Substitutions in a nanobody against a bacterial NTF2 family protein

The starting design was a 117-residue nanobody (VHH) set against a bacterial protein of the nuclear transport factor 2 (NTF2) family, which it met with all three CDR loops and part of its framework. The structures, and every gain, loss or tie described here, were estimated by computation and not measured.

Target sequence: MADHDATQLIDAYCAAWSEPDPGRRREILGGVWADGGTYTDPNVHAVGLDDLLAHIGSVVARRPGARVVRTSRVDVHHGLARFAWQVVQADGTALPEGLDLAEFTGDGRIRRIVGFFGPLAKA

Starting design: EVQLVESGGGLVQPGGSLTLSCAASGFTFSKYIMAWYRQAPGKKRELVAFIKGNGGTYYMDSVKGRFTISRDNAKNSVYLQMNSLRAEDTAVYYCAAIKEPFGDISWGQGTLVTVSS

In silico complex, binder last:
Amino acid sequence: MADHDATQLIDAYCAAWSEPDPGRRREILGGVWADGGTYTDPNVHAVGLDDLLAHIGSVVARRPGARVVRTSRVDVHHGLARFAWQVVQADGTALPEGLDLAEFTGDGRIRRIVGFFGPLAKA
Amino acid sequence: EVQLVESGGGLVQPGGSLTLSCAASGFTFSKYIMAWYRQAPGKKRELVAFIKGNGGTYYMDSVKGRFTISRDNAKNSVYLQMNSLRAEDTAVYYCAAIKEPFGDISWGQGTLVTVSS
């Protein structure tokens, strides 16, 4: 998968987290999410598009007007990617950075997201 | 309802030390990222440090090695140990509680730190 294609998928994924309208959110995420794809972070494990959309919906309702911004390049190899992101609140305040791993299908959909909070700490 | 009360600010000479404290109530403390932000006069509020419920930490580059964030989940408290203070560390420091990076942020009222001769 070319870096440009992976970046478009990840930006659509972030746009879904930024979209307040449930119907538009389903269109955005459903266009890039693989059947049965999974999302896992320290607090939540979601399986499939509907489960993930329910989770995103609850989060978006708690932070009206906030956006999820990709804060790094998308590093890609062998259908795997890593990238960083931040929530920017409606008043411009940035929350702590997150780091994600993404896995893609051969036909260019997101099969798996694994998220971590914060940059790596040095040993 | 989240409540955060900062203390420990004051006047200190360059090279000195202060410990900031934040007492938290109204939420399950161990599940939240706790953070310190600061705002100097005429500047935007910036993230200084955060600590996750499991103890993982982050520091902005300009304070790394000088500041230490810690938490005591039994006392619902978060601390910022500030060593080797510089004039540019002068700011109002705010405690913040963040349930998750996608969630809302709750603020304390702030405590003033002045680093001056």

Residues are numbered sequentially along each chain, not by an antibody scheme. In the binder's CDR3, F102 sat among target W17, V59, V68, W85 and V87, with its backbone hydrogen-bonded to target R63. Beside it, P101 rested against target W85 and F117, while E100 touched target F117 and formed a salt bridge with target R62. Binder I98 met target P96, and binder I105 met target Q89 and L95.

From CDR1 and CDR2, I33, F50, K52 and Y58 together covered target P96 and the stretch from F117 to P119. In the framework, Y37 hydrogen-bonded to the backbone of target A94, L47 touched target P96, and W107 lay against target T93.

Our model suggested that F102N did not appreciably affect recognition of the target. The asparagine gave up the phenylalanine's contacts with target V59, V68 and V87, but stayed against W17 and W85, kept the backbone hydrogen bond to R63, and added a hydrogen bond to target Y39. That polar bond may have made up for the lost hydrophobic surface. The starting design remained the current lead.

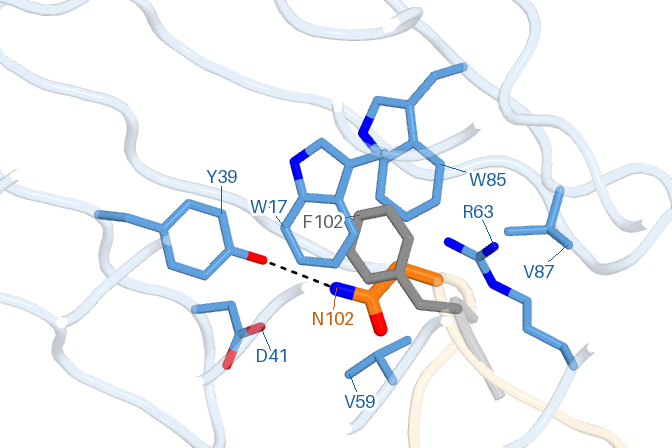
F102N among target W17, Y39, V59, R63, W85 and V87, with the old side chain in gray, the new one in orange and target residues in blue. The close-ups each come from a single predicted structure, whose polar contacts are dashed; the discussion ignores those that don't recur across predictions.

For K52M+G53P, in CDR2, the prediction was a rise in affinity. Methionine lost the lysine's hydrogen bond to the backbone of target F117 but still lay against that residue. Position 53 had no steady target contact before or after. An uncharged chain may have suited the aromatic neighbour, or proline may have stiffened the loop, but neither substitution was tried alone. Both were carried forward as the current lead.

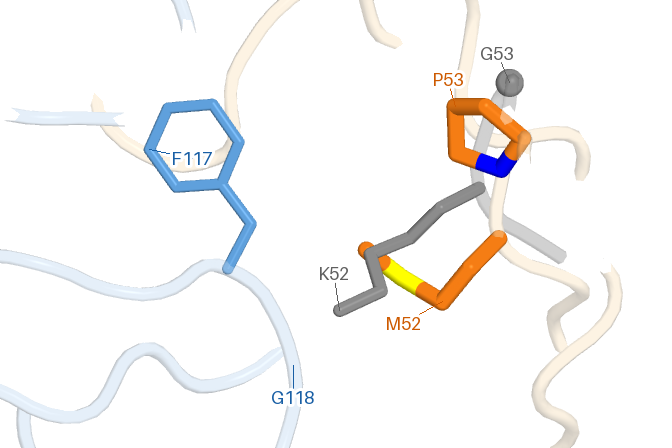
K52M+G53P, shown with target F117 and G118.

The P101T mutant was predicted to engage the target less strongly than the current lead did. The proline ring had touched target W85, P96 and F117, whereas threonine kept only F117. Binder F102 picked up a contact with target V87. A partly polar side chain was probably a poorer match for this cluster of rings, and the loop may also have missed proline's rigidity. P101 was kept.

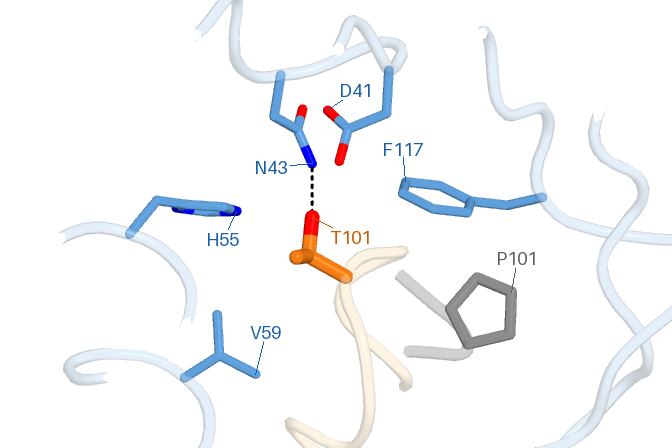
P101T, with the old binder laid onto the new pose, shown with target D41, N43, H55, V59 and F117.

With I33T+M52F made, binding was expected to be poorer. Binder I33 had only grazed target P96 and F117, and threonine grazed P96 alone. At position 52, phenylalanine left target F117 for P96, G118 and P119, while binder F50 lost G118 and P119 and binder L47 lost P96. New contacts elsewhere, including binder N54 with target A121, did not offset the change. The new ring may have competed with F50 for the same surface, though the two substitutions could not be separated. Neither was kept.

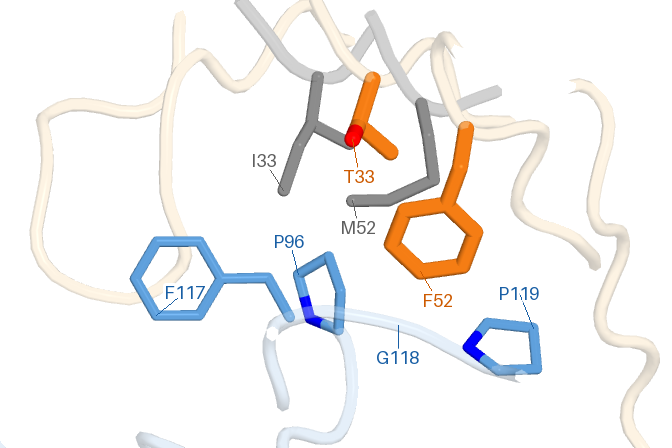
I33T+M52F, shown with target P96, F117, G118 and P119.

The binder bearing E100D stuck to the target better than the current lead in the model. Shortening this CDR3 acid by one methylene preserved its contact with target F117 but removed the salt bridge to target R62, and binder I105 lost target L95. These losses do not explain the gain, although they suggest that the salt bridge was dispensable. E100D joined K52M+G53P in the current lead.

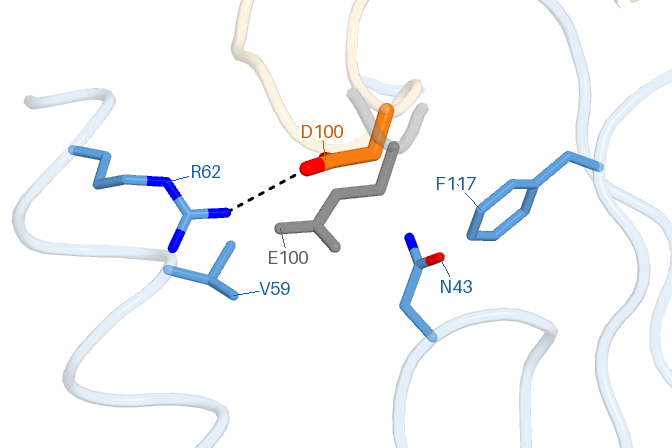
E100D, shown with target N43, V59, R62 and F117.

Modelling indicated that G56A+P101I left recognition of the target about the same. In CDR2, glycine had only brushed target A121, and alanine settled against both P119 and A121. In CDR3, isoleucine reproduced the proline's contacts with target W85, P96 and F117. Both substitutions may have been harmless, or a gain at one may have hidden a loss at the other. The pair was not carried forward.

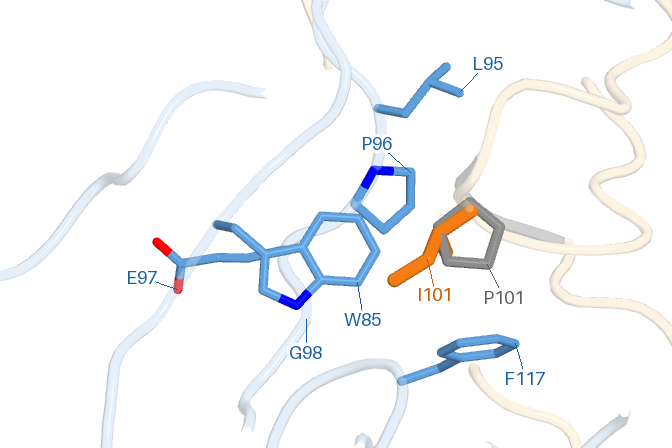
P101I, shown with target W85, L95, P96, E97 and F117.

The computed effect of F50M+G103N was a large drop in affinity. Methionine at binder position 50 still reached target P96 and P119 but lost G118. Binder G103 had only skimmed target R63, Q89 and L95, while asparagine lay against target V59 and R62 and hydrogen-bonded to R62. Despite these additions, the mutant may have suffered from losing a flat ring against the target's prolines, or from strain in CDR3. Neither cause was isolated, and the current lead stood.

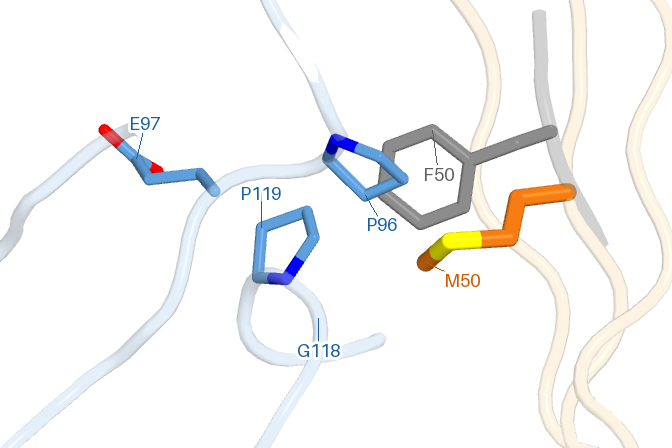
F50M, shown with target P96, E97, G118 and P119.

The F102V mutant engaged the target about as strongly as the current lead did, according to the prediction. Valine no longer reached target V59 or F117, but it kept W85, W17 and the backbone hydrogen bond to R63. Elsewhere, binder I105 regained target L95, and binder D100 came near the like-charged target D41. As with asparagine, the tryptophan contacts and backbone bond survived, which suggested that they mattered more than a full aromatic ring. F102 stayed.

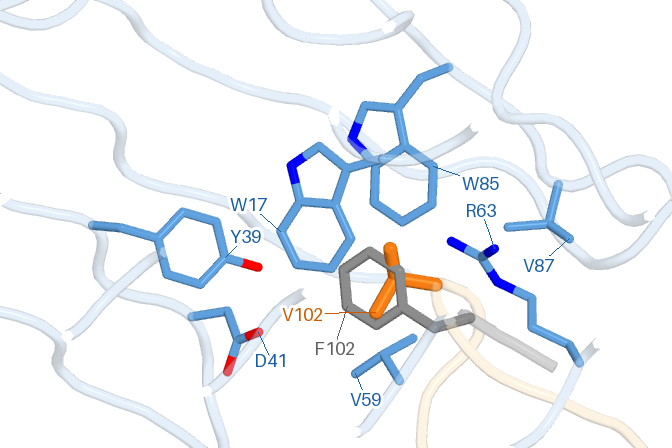
F102V, shown with target W17, Y39, D41, V59, R63 and W85.

If G103A was made, predicted binding was comparable. Glycine had made only glancing contact with target R63, Q89 and L95, and alanine made equally light contact with target V59, R62, R63, V87 and L95. The neighbouring binder F102 traded target V59 for Y39 and V68. There seemed to be room for a methyl group but little for it to grip, and glycine was retained.

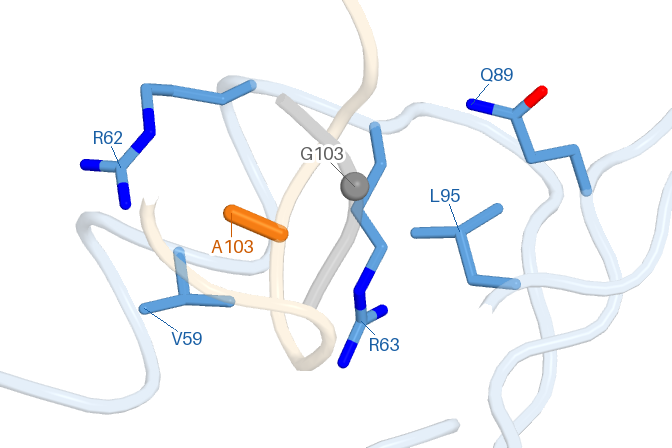
G103A, shown with target V59, R62, R63, Q89 and L95.

The binder carrying I33T+F50L was predicted to hold the target less well than the current lead. Position 33 lost its faint contact with target P96. Leucine at position 50 kept target P96 and P119 but, like methionine earlier, missed G118. Binder M52 also came away from target F117, while binder I105 gained target L95. The result fitted a preference for an aromatic ring at position 50, although I33T may have contributed. Both were dropped.

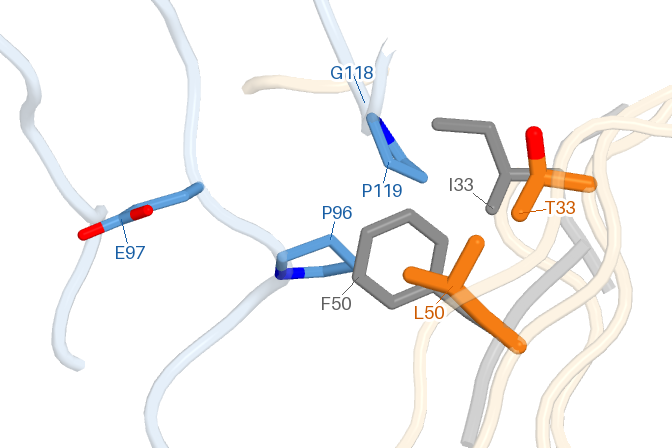
I33T+F50L, shown with target P96, E97, G118 and P119.

Our model suggested that P101A hindered recognition of the target. Alanine still touched target W85 and F117 but no longer reached target P96. Since it added no polar group, polarity could not be the whole story at this position. Less hydrophobic surface and a freer CDR3 backbone were both plausible costs, and the current lead kept its proline.

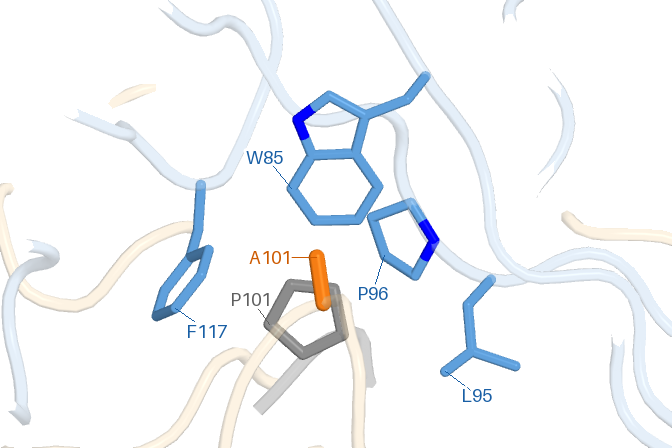
P101A, shown with target W85, L95, P96 and F117.

What P101R did to the binder was lower its predicted affinity. Arginine kept target W85 and F117, lost P96 and reached G115. It hydrogen-bonded to target Y39 and the backbone of target F116, and formed a salt bridge with the target's own D100. Meanwhile binder F102 lost target F117. Stripping water from a charged group and ordering a long side chain may have cost more than the new bonds returned. The substitution was not kept.

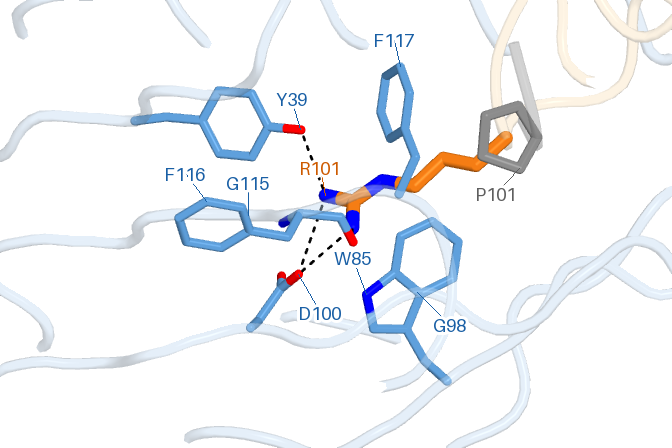
P101R, shown with target Y39, W85, D100, G115, F116 and F117.

The D100L mutant of the binder was computed to engage the target far less strongly than the current lead did. Leucine touched target F117, just as aspartate had, but its neighbours suffered: binder P101 lost target W85, and binder F102 lost target F117. A hydrophobic side chain here may have shifted the tip of CDR3 out of place, whereas both acids had let P101 reach W85. Aspartate was retained.

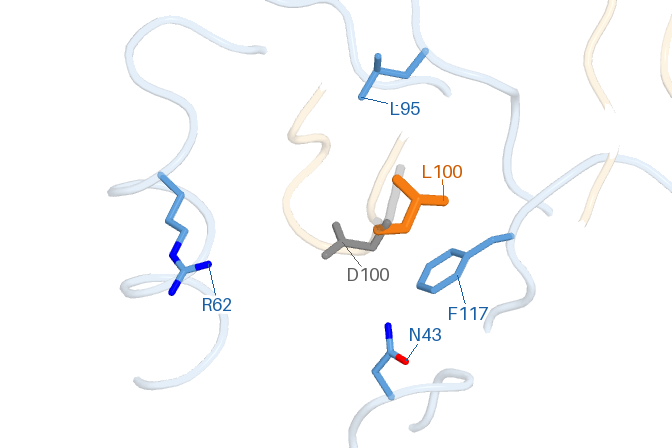
D100L, shown with target N43, R62, L95 and F117.

With D100S in place, binding was expected to be much the same. Serine only brushed target N43 and F117, loosening the aspartate's contact with F117. The backbone of binder K99 gained a hydrogen bond to target N43, binder I105 gained target L95, and binder F102 lost target V59. Taken with glutamate and leucine, this suggested that a short polar side chain mattered more here than a negative charge. The current lead was unchanged.

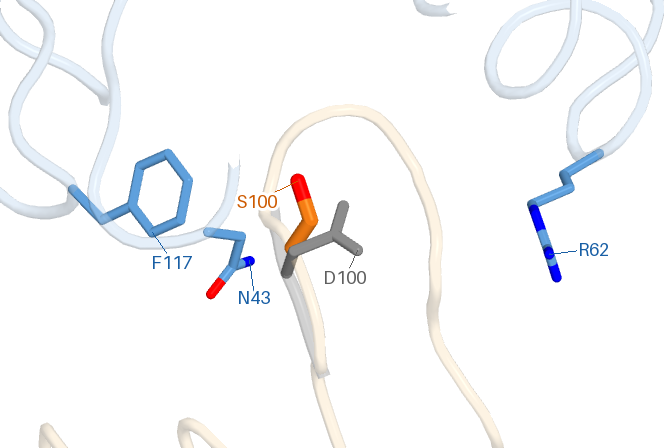
D100S, shown with target N43, R62 and F117.

The binder bearing D100S+G103W stuck to the target less well than the current lead in the model. Serine lay against target F117. Where glycine had made only light contacts, tryptophan spread across target W85, V87, L95 and F117. Binder P101 exchanged target W85 and F117 for N43, and binder F102 exchanged target W17 for R62. Because D100S alone had been neutral, the tryptophan was the likely cause, apparently by displacing its neighbours from their sites. Neither substitution was adopted.

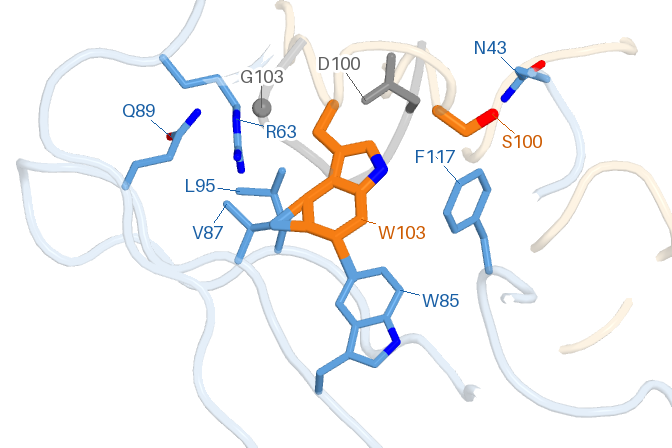
D100S+G103W, shown with target N43, W85, V87, L95 and F117.

Modelling indicated that P101L weakened recognition of the target. Leucine kept the proline's contacts with target W85, P96 and F117 and added target E97, and binder I105 gained target L95. The contacts therefore did not explain the loss. Like threonine, alanine and arginine, leucine lacks the ring that restricts proline's backbone, so loop shape was a plausible common factor. P101 again stayed.

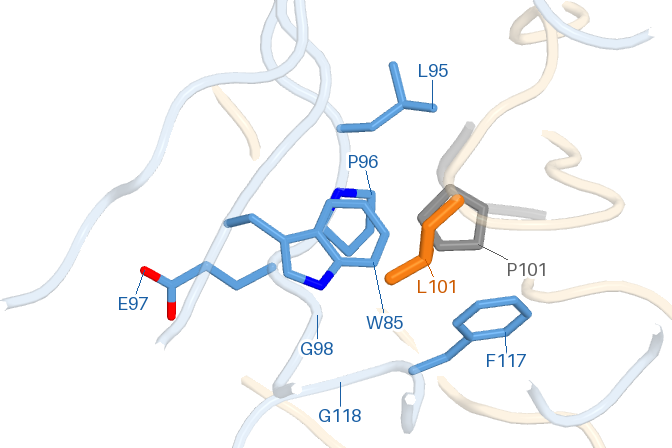
P101L, shown with target W85, P96, E97 and F117.

The computed effect of Y58D was to raise affinity. This CDR2 tyrosine had touched target P119 in the starting design but had no steady target contact in the current lead. Aspartate sat near target E97, a pairing of like charges that would normally be unfavorable. Binder I105 regained target L95, but that had also happened in mutants that did not improve, so the contacts gave no clear reason for the gain. Y58D was added to the current lead.

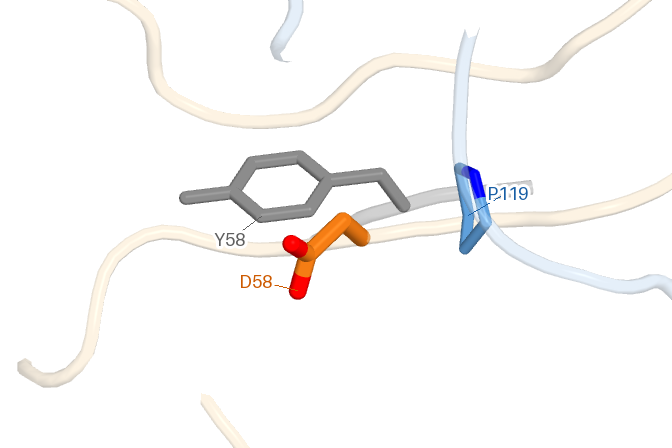
Y58D, shown with target P119.

The G56V mutant was predicted to engage the target less strongly than the current lead did. Glycine had skimmed target P119, L120 and A121, and valine pressed more firmly on P119 and A121. Binder L47 gained target P96, but binder I33 lost it, and binder I105 lost target L95. A branched side chain may have strained CDR2 or nudged the binder out of position in a way the smaller alanine had not. Glycine was kept.

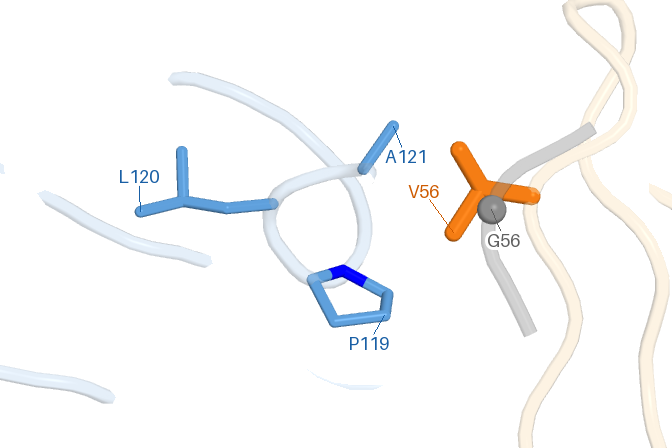
G56V, shown with target P119, L120 and A121.

If M52Q+P101Y was made, predicted binding was far poorer. Glutamine at position 52 left target F117, kept G118 and reached P119, hydrogen-bonding to its backbone. Tyrosine at position 101 abandoned target W85 and lay across P96, E97, F117 and G118, with a hydrogen bond to the G118 backbone. Binder D100 lost target F117 and formed a salt bridge with target R62. The new polar bonds apparently could not replace the original fit around W85 and F117, though each substitution's share was unknown. The pair was discarded.

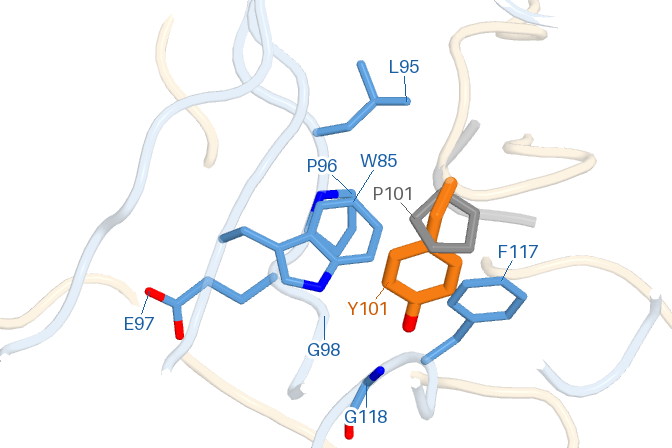
P101Y, shown with target W85, P96, E97, F117 and G118.

The best design overall was K52M+G53P+Y58D+E100D. It was predicted to bind far better than the starting design, and its interface was modelled with confidence.

Final design: EVQLVESGGGLVQPGGSLTLSCAASGFTFSKYIMAWYRQAPGKKRELVAFIMPNGGTDYMDSVKGRFTISRDNAKNSVYLQMNSLRAEDTAVYYCAAIKDPFGDISWGQGTLVTVSS

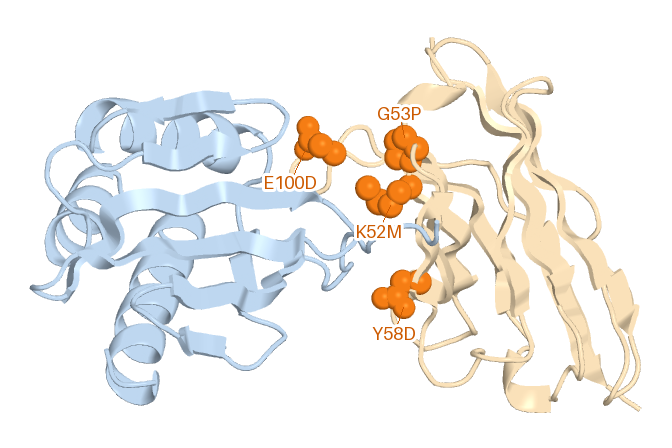
The whole final complex, with the target in pale blue, the binder in pale orange and the side chains that differ from the start as orange spheres.

The predictions favor a binder whose CDR3 tip fits closely against target W17, W85 and F117. Binder position 100 did best with a short polar residue, aspartate or serine, and position 101 with proline: every single substitution of that proline was worse, and isoleucine was tolerated in its one test, alongside G56A. Position 102 accepted phenylalanine, valine or asparagine, all of which kept both target tryptophans and the backbone bond to target R63. Position 103 suited glycine or alanine.

Around that core, the favored binder covers target P96 with I33, F50 and I98, target L95 with I105, and target T93 and A94 with the framework residues Y37 and W107. In CDR2, the predictions favor methionine at 52 paired with proline at 53, a small residue at 56 and aspartate at 58. They probably also favor an aromatic ring at 50, although it was only replaced in double mutants. They argue against leucine at binder position 100, tryptophan at 103 and valine at 56, and against adding contacts or hydrogen bonds at the price of pulling neighbouring residues off target W85 and F117.